# A VHH against the DUF4864 protein of Rhodobacterales: design review

A phenylalanine on one strand is the most distinctive feature of this site: a large greasy ring with charged and polar neighbors. The target is a DUF4864 domain-containing protein from Rhodobacterales, and the binder is a nanobody. The structures were computed, and each change in binding was likewise a prediction, not a measurement. Numbering runs sequentially along each chain shown, not by an antibody scheme.

Target sequence: MIRHYVITLILVLGVGLAGTPRAALAQSAPEIDNRVEATIAAQLEAFRAQDIPRAWSYASPLIQNLFGDQDQFARMVEQGYPMVWHPLTYRFGTARMTQTGVFQQVEVIDRDGQSHLLIYEMVEIAGDWRINGVHYMPQPPASV

Starting design: EVQLVESGGGLVQAGGSLRLSCVASGITLDENFNAWYRQPPGNERDWVATIIRDLTFYADSVKGRFTVSRDNAKNTLYLQMNSLEPEDTATYYCWDNQNQIWGQGTLVTVSS

This is the structural model for those sequences.
Amino acid sequence: MIRHYVITLILVLGVGLAGTPRAALAQSAPEIDNRVEATIAAQLEAFRAQDIPRAWSYASPLIQNLFGDQDQFARMVEQGYPMVWHPLTYRFGTARMTQTGVFQQVEVIDRDGQSHLLIYEMVEIAGDWRINGVHYMPQPPASV
Amino acid sequence: EVQLVESGGGLVQAGGSLRLSCVASGITLDENFNAWYRQPPGNERDWVATIIRDLTFYADSVKGRFTVSRDNAKNTLYLQMNSLEPEDTATYYCWDNQNQIWGQGTLVTVSS
Repeated sequence: MIRHYVITLILVLGVGLAGTPRAALAQSAPEIDNRVEATIAAQLEAFRAQDIPRAWSYASPLIQNLFGDQDQFARMVEQGYPMVWHPLTYRFGTARMTQTGVFQQVEVIDRDGQSHLLIYEMVEIAGDWRINGVHYMPQPPASV
Repeated sequence: EVQLVESGGGLVQAGGSLRLSCVASGITLDENFNAWYRQPPGNERDWVATIIRDLTFYADSVKGRFTVSRDNAKNTLYLQMNSLEPEDTATYYCWDNQNQIWGQGTLVTVSS
């Protein structure tokens, strides 16, 4: 079902033959990276404020179609990502660019002071960054 | 039976290199999400490196020295460890997100 993405990407390979550099090379990447962090921060602040319509607005069309509505989205986040649902603080780590978007590492501290390491999958849709997935990394065991 | 089996650990001098392997059996490592963790003697298990598809992420303490990779044909996750320090001494574990399983670990001892 979702595998149809792979076939579409094959068509990109034919463009690289010219190898001609253009002046538009480097100026875009740092600004795009800043907007990625800004989008993630905005969604985390929306969850902190329990502003579900606003948090929903940062989700990609794929995520919105997957859950169907804001209420299902909110329940999934509350149940599966409680550190995102009610964050205390967060900081950004390494980002990696792809052909289709950005993967951004984020450390989130929950209300109990526990650290959670997440990787946000980000896509750019019509000039706006959207959250297309959040990958939870297993936590190191607590000091037990 | 589904399992992950780490290997390649051992004793190495500071400054040396090792390559760890994690072979999956009973499952296929998917293109999504695998990680390496380590547990120093008497301490908690710490995150080391993650690979998601072809993207890699590293803990600050190992960045520039360690490289995670995956060979789908061999169903194997790797950790190349260079410029090893005594502080890298630990049991190293691999993790597969799809099946939510850990390997049994392989011991790395770095002597000064």

The phenylalanine is the target's Phe103. In the starting design, the binder's CDR2 covered it with Ile52, Leu55 and Phe57, while the backbone of Thr56 hydrogen-bonded to the target's Arg96 and Arg53 formed a salt bridge with its Glu121. Phe33 in CDR1 lay against His135, Tyr136 and Met137. Trp95 in CDR3 and the framework residue Tyr37 met Pro138, and framework residues Trp47 and Lys63 reached Leu117 and Thr94.

## p.Leu55Val

The substitution p.Leu55Val, in CDR2, ranked better than the starting design and became the current lead. Leu55 had packed against the target's Thr98 and Phe103; Val55 kept Phe103 and touched Arg96 instead of Thr98. Both side chains are greasy, so the smaller size of valine may be what suited this spot.

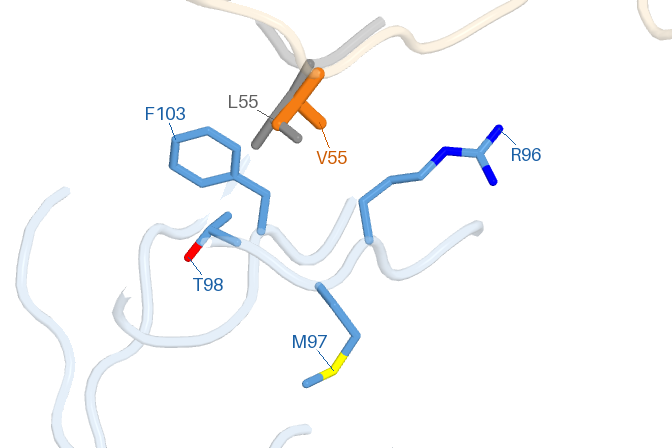
Close-up of p.Leu55Val with the target's Arg96, Met97, Thr98 and Phe103; the old side chain is gray, the new one orange and the target blue. Only one of the repeated predictions is pictured each time, with dashes for its possible hydrogen bonds; the text follows the consensus of the predictions, so the two can differ.

## p.Asp54Gly + p.Asn97Gly + p.Gln98Asn

This trio, one substitution in CDR2 and two in CDR3, was predicted to be helpful, and the design became the current lead. Asp54 and Gln98 had no lasting contact with the target, and neither did their replacements. Asn97 had only grazed the target's Tyr136, and Gly97 let go of it. Elsewhere, the binder's Ile52 lost its contact with Ile119. The contacts do not explain the gain, and no single substitution can be credited.

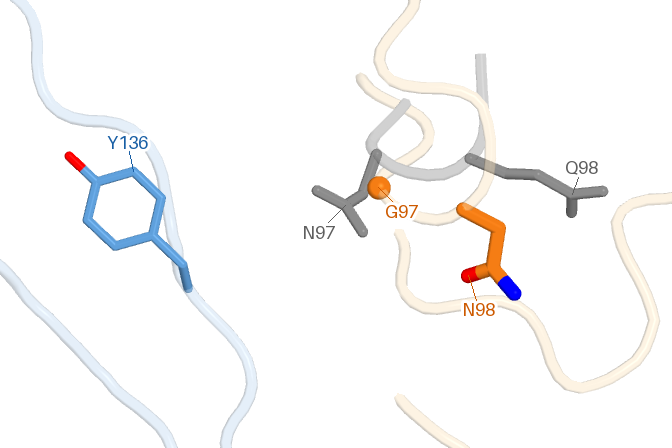
Close-up of p.Asn97Gly and p.Gln98Asn with the target's Tyr136.

## p.Arg53Gly

In CDR2, p.Arg53Gly was predicted to be harmless: it ranked about level with the current lead, which stayed in place. Arg53 had made a salt bridge with the target's Glu121. Gly53 has no side chain to replace it and only brushed Thr98 and Phe103. The bridge probably contributed little overall, perhaps because pairing the charges meant stripping water from both.

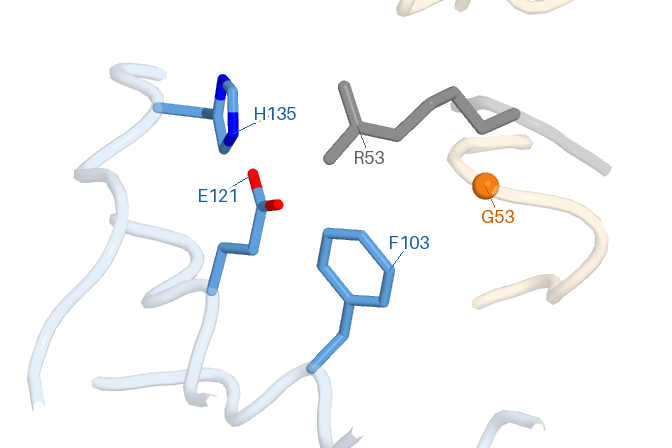
Close-up of p.Arg53Gly with the target's Phe103, Glu121 and His135.

## p.Phe33Leu + p.Thr50Val + p.Phe57Val

Together, these changes in CDR1 and CDR2 ranked far worse than the current lead and were not kept. In the lead, Phe33 packed against His135 and Met137, Thr50 against Met137, and Phe57 against Thr94, Arg96, Phe103, Gln105 and Ile119. The variant's placement was too uncertain for its new contacts to be read. Valine is much smaller than phenylalanine, so Val57 may have covered too little of that broad patch, though the three effects cannot be separated.

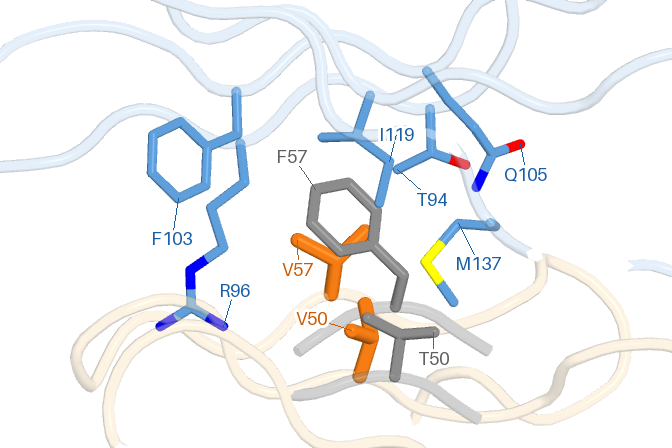
Close-up of p.Phe57Val and p.Thr50Val with the target's Thr94, Arg96, Phe103, Gln105, Ile119 and Met137.

## p.Phe33Leu + p.Thr50Arg + p.Trp95Tyr

This combination across all three CDRs was predicted to be severely damaging, so the current lead stood. Leu33 kept Met137 but lost His135. Arg50 gained a hydrogen bond to the target's Gln105 and packed on Leu117, Ile119 and Met137, where Thr50 had touched only Met137. Tyr95 still met Pro138, as Trp95 had, and the binder's Tyr37 gained Met137. More contacts did not mean a better ranking; placing arginine's charge among greasy residues may have been costly.

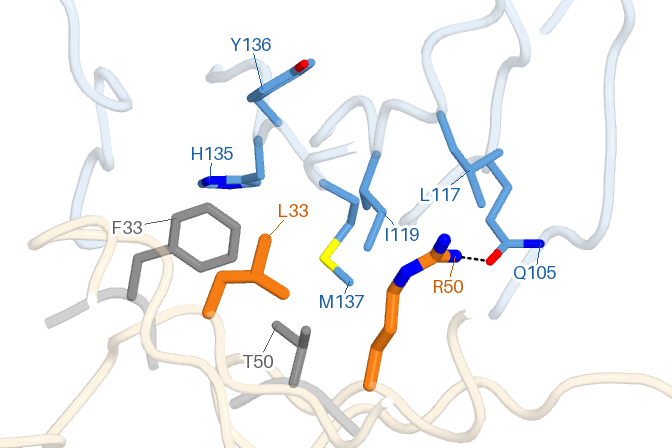
Close-up of p.Thr50Arg and p.Phe33Leu with the target's Gln105, Leu117, Ile119, His135, Tyr136 and Met137.

## p.Phe33Met + p.Val55Thr + p.Phe57Tyr

With these substitutions in CDR1 and CDR2, the design ranked far worse, and the current lead was retained. Phe33 had covered His135 and Met137, Val55 had covered Arg96 and Phe103, and Phe57 had spanned the patch from Thr94 to Ile119. No reliable new contacts emerged for Met33, Thr55 or Tyr57. Thr55 and Tyr57 each bring a hydroxyl to the area around Phe103, and that added polarity may have hurt.

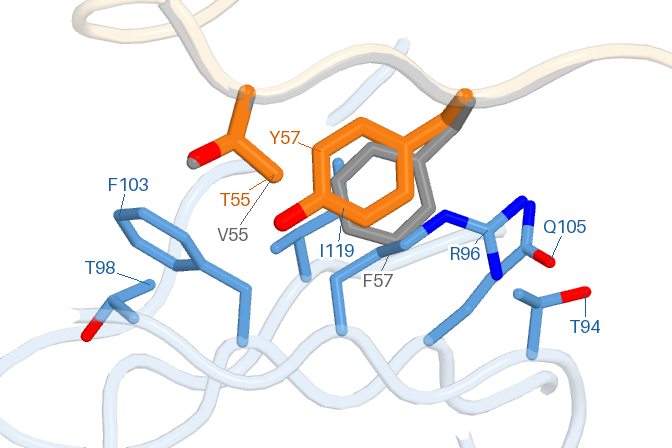
Close-up of p.Phe57Tyr and p.Val55Thr, laid onto the earlier design's pose, with the target's Thr94, Arg96, Thr98, Phe103, Gln105 and Ile119.

## p.Arg53Gly + p.Val55Phe + p.Thr56Gln

These three CDR2 substitutions were predicted to be strongly harmful, and none was carried forward. The lead had the Arg53 bridge to Glu121, Val55 on Arg96 and Phe103, and a hydrogen bond from the backbone of Thr56 to Arg96. The model gave no trustworthy position for the variant. Since p.Arg53Gly alone had ranked about level, the trouble more likely involved Phe55, Gln56 or both; phenylalanine's bulk is one plausible cause.

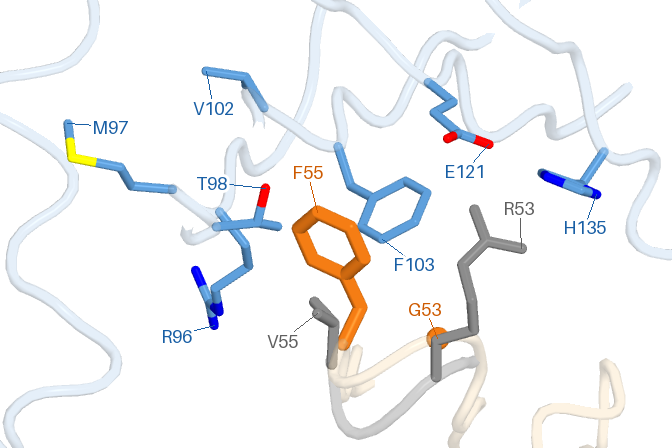
Close-up of p.Val55Phe and p.Arg53Gly, laid onto the earlier design's pose, with the target's Arg96, Met97, Thr98, Val102, Phe103, Glu121 and His135.

## p.Phe33Ile + p.Arg53Tyr + p.Trp95Phe

Spread over the three CDRs, this set ranked far below the current lead, which remained. Ile33 held His135 but lost Met137. Tyr53 exchanged the salt bridge with Glu121 for packing on Phe103, and Phe95 kept Trp95's contact with Pro138. The whole binder also shifted on the target. Losing the bridge alone had been harmless, so it is unlikely to account for a drop this large, and the contacts do not settle what does.

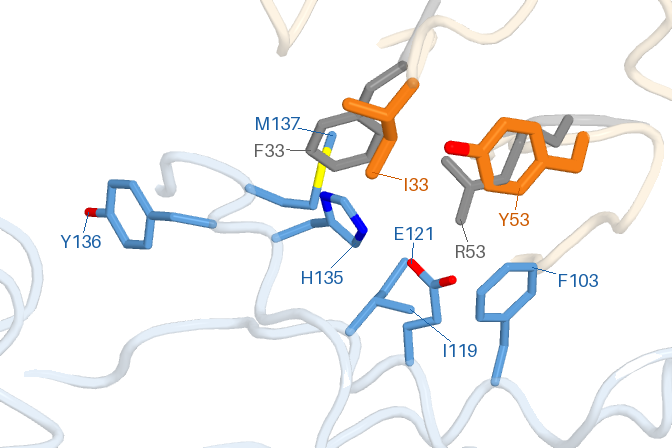
Close-up of p.Phe33Ile and p.Arg53Tyr with the target's Phe103, Ile119, Glu121, His135, Tyr136 and Met137.

## p.Phe33Trp + p.Thr50Asp + p.Thr56Trp

This CDR1 and CDR2 combination was predicted to be highly damaging, leaving the current lead unchanged. It altered Phe33, which lay on His135 and Met137; Thr50, which lay on Met137; and Thr56, whose backbone bonded to Arg96. The variant's pose was too doubtful to show what replaced these contacts. Asp50 would put a negative charge near greasy Met137, a likely penalty, but the two large tryptophans may matter as much.

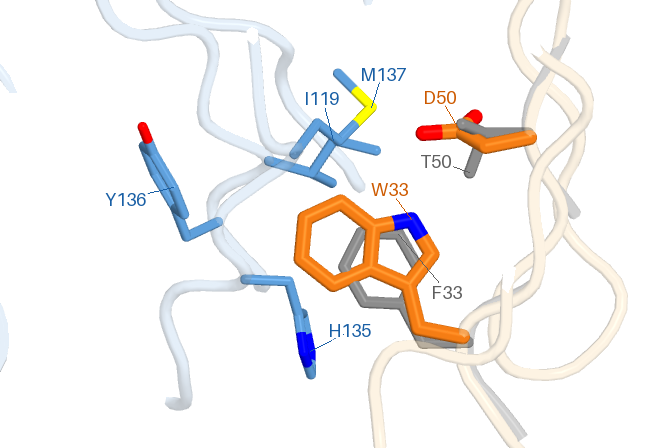
Close-up of p.Phe33Trp and p.Thr50Asp, laid onto the earlier design's pose, with the target's Ile119, His135, Tyr136 and Met137.

## p.Asp30Glu

The CDR1 substitution p.Asp30Glu was predicted to be tolerated, ranking about the same as the current lead, which was kept. Neither Asp30 nor Glu30 had a lasting contact with the target. Both carry a negative charge and differ only modestly in size, which fits the small effect.

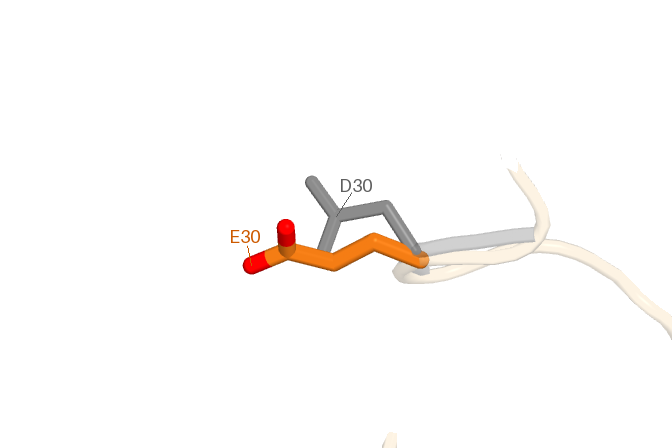
Close-up of p.Asp30Glu, with the old binder laid onto the new pose and no target residue close enough to be drawn.

## p.Val55Thr

On its own in CDR2, p.Val55Thr ranked worse than the current lead and was not adopted. Thr55 touched the same target residues as Val55, Arg96 and Phe103. The two side chains are close in size, so the likelier cause is threonine's polar hydroxyl, a poorer match for the phenylalanine ring.

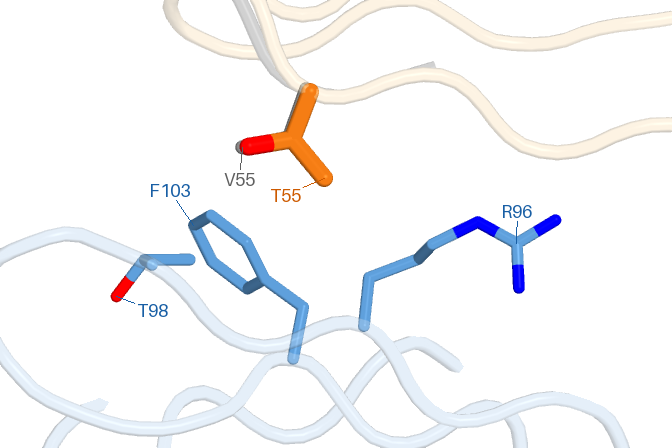
Close-up of p.Val55Thr with the target's Arg96, Thr98 and Phe103.

## p.Val55Trp

At the same CDR2 position, p.Val55Trp was predicted to be harmful, and the current lead held. Trp55 kept Phe103 and added Met97 and Thr98, but gave up Arg96. Tryptophan is greasy yet far larger than valine, so its size probably outweighed the wider contact.

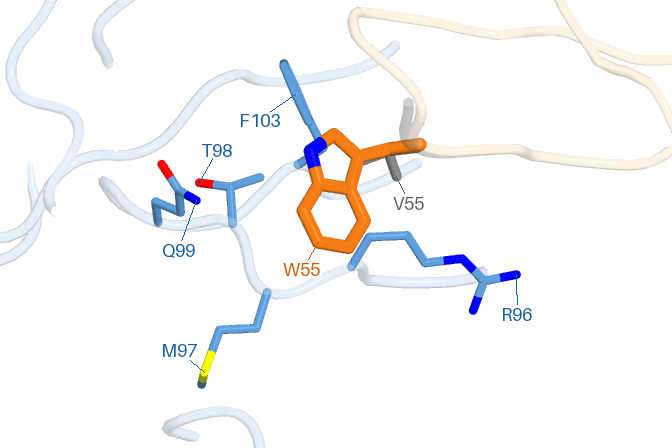
Close-up of p.Val55Trp, with the old binder laid onto the new pose, and the target's Arg96, Met97, Thr98, Gln99 and Phe103.

## p.Asp30Glu + p.Phe33Leu + p.Arg53Gly

This combination in CDR1 and CDR2 ranked far better than the current lead and replaced it. Glu30 still touched nothing on the target. Leu33 held both His135 and Met137, as Phe33 had, while Gly53 gave up the bridge to Glu121 and only skimmed Thr98 and Phe103. Elsewhere, Val55 gained Thr98 and Trp95 gained Met137, while Trp47 lost Met137. The other two substitutions had each been neutral alone, so the gain may come from the smaller but still greasy Leu33, or from the combination; p.Phe33Leu was never tried by itself.

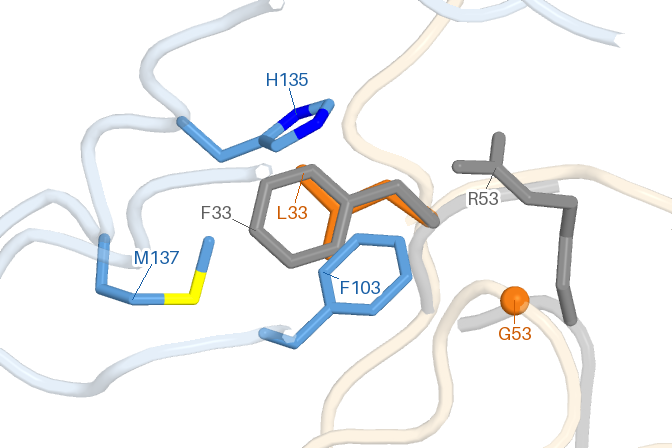
Close-up of p.Phe33Leu and p.Arg53Gly, with the old binder laid onto the new pose, and the target's Phe103, His135 and Met137.

## p.Val55Phe + p.Thr56Gln + p.Asn98Leu

These CDR2 and CDR3 substitutions were predicted to be severely harmful, so the current lead remained. Val55 had packed on Arg96, Thr98 and Phe103, the backbone of Thr56 had bonded to Arg96, and Asn98 had lacked a steady contact. The variant could not be placed with confidence. Phe55 is again much bulkier than valine, a possible reason, but the set does not isolate it.

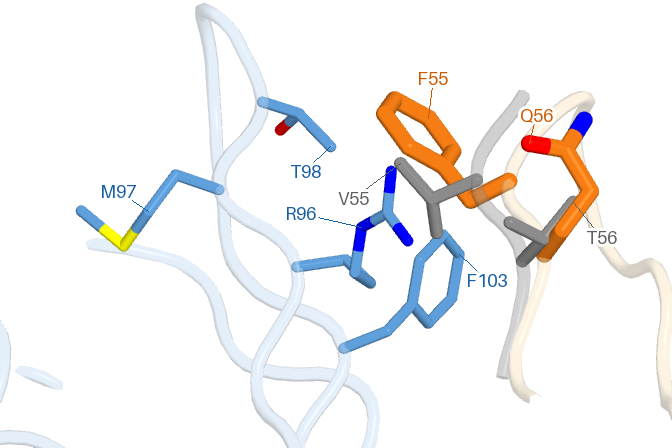
Close-up of p.Val55Phe and p.Thr56Gln with the target's Arg96, Met97, Thr98 and Phe103.

## p.Gly53Tyr + p.Val55Ile + p.Gly97Arg

This set in CDR2 and CDR3 ranked far worse than the current lead and was dropped. Tyr53 packed on Phe103, and Arg97 gained a hydrogen bond to His135, but Ile55 kept only Arg96 and Thr98, losing Phe103. The binder shifted: Arg45 and Trp102 both lost Pro140, and Thr50 lost Ile119, while Trp47 gained Met137. The added bulk at all three positions may have forced the shift, though no one substitution can be blamed.

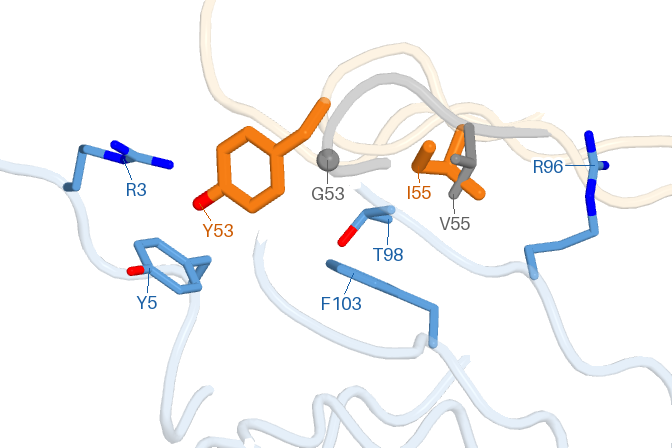
Close-up of p.Val55Ile and p.Gly53Tyr, with the old binder laid onto the new pose, and the target's Arg3, Tyr5, Arg96, Thr98 and Phe103.

## The best design

The best design overall was the one carrying p.Asp30Glu + p.Phe33Leu + p.Arg53Gly on top of the earlier p.Leu55Val and p.Asp54Gly + p.Asn97Gly + p.Gln98Asn. It ranked far better than the starting design, and its interface was modelled with confidence.

Final design: EVQLVESGGGLVQAGGSLRLSCVASGITLEENLNAWYRQPPGNERDWVATIIGGVTFYADSVKGRFTVSRDNAKNTLYLQMNSLEPEDTATYYCWDGNNQIWGQGTLVTVSS

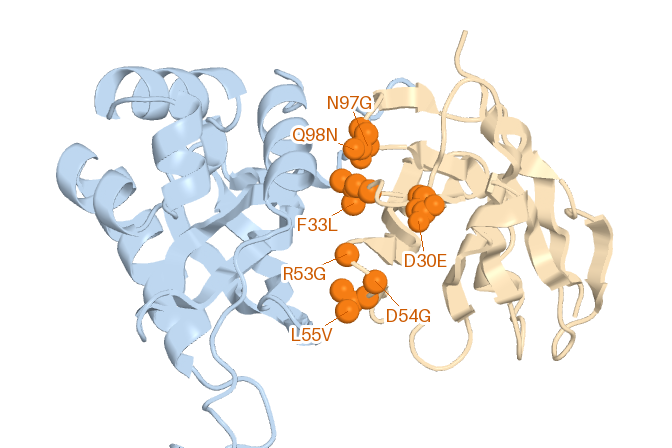
The whole final complex, with the target pale blue, the binder pale orange, and the side chains that differ from the start shown as orange spheres.

## What this target wants from a binder

The predictions favor a compact, greasy CDR2 over Phe103. Position 55 gave the clearest lesson: valine ranked above leucine, threonine and tryptophan in single substitutions, so a small, nonpolar side chain is preferred there. Phe57 spans Thr94, Arg96, Phe103, Gln105 and Ile119, and is best kept; valine and tyrosine appeared only in combinations that did far worse.

At position 33, leucine belonged to the best design but also to two poor ones, both of which changed Thr50. It looks promising beside His135 and Met137, provided Thr50 is left alone. Valine, arginine and aspartate at position 50 all came in sets that fared badly, so a small, uncharged threonine is the safer choice. Thr56 also merits caution: its bond to Arg96 comes from the backbone, yet every set that changed it ranked far worse.

The salt bridge to Glu121 appears dispensable, since glycine at position 53 was harmless alone, whereas tyrosine there appeared only in poor designs. Glycine at 97 is compatible with the best design. Trp95 should stay on Pro138 and Met137 until its replacements are tested singly. Around the edge, the framework contacts from Tyr37 to Pro138, Asp46 to Gln139, Lys63 to Thr94, and Arg45 and Trp102 to Pro140 are worth preserving, although none was tested directly.

Above all, the predictions warn against counting contacts: arginine at 50 and tryptophan at 55 both touched more of the target, in designs that ranked lower.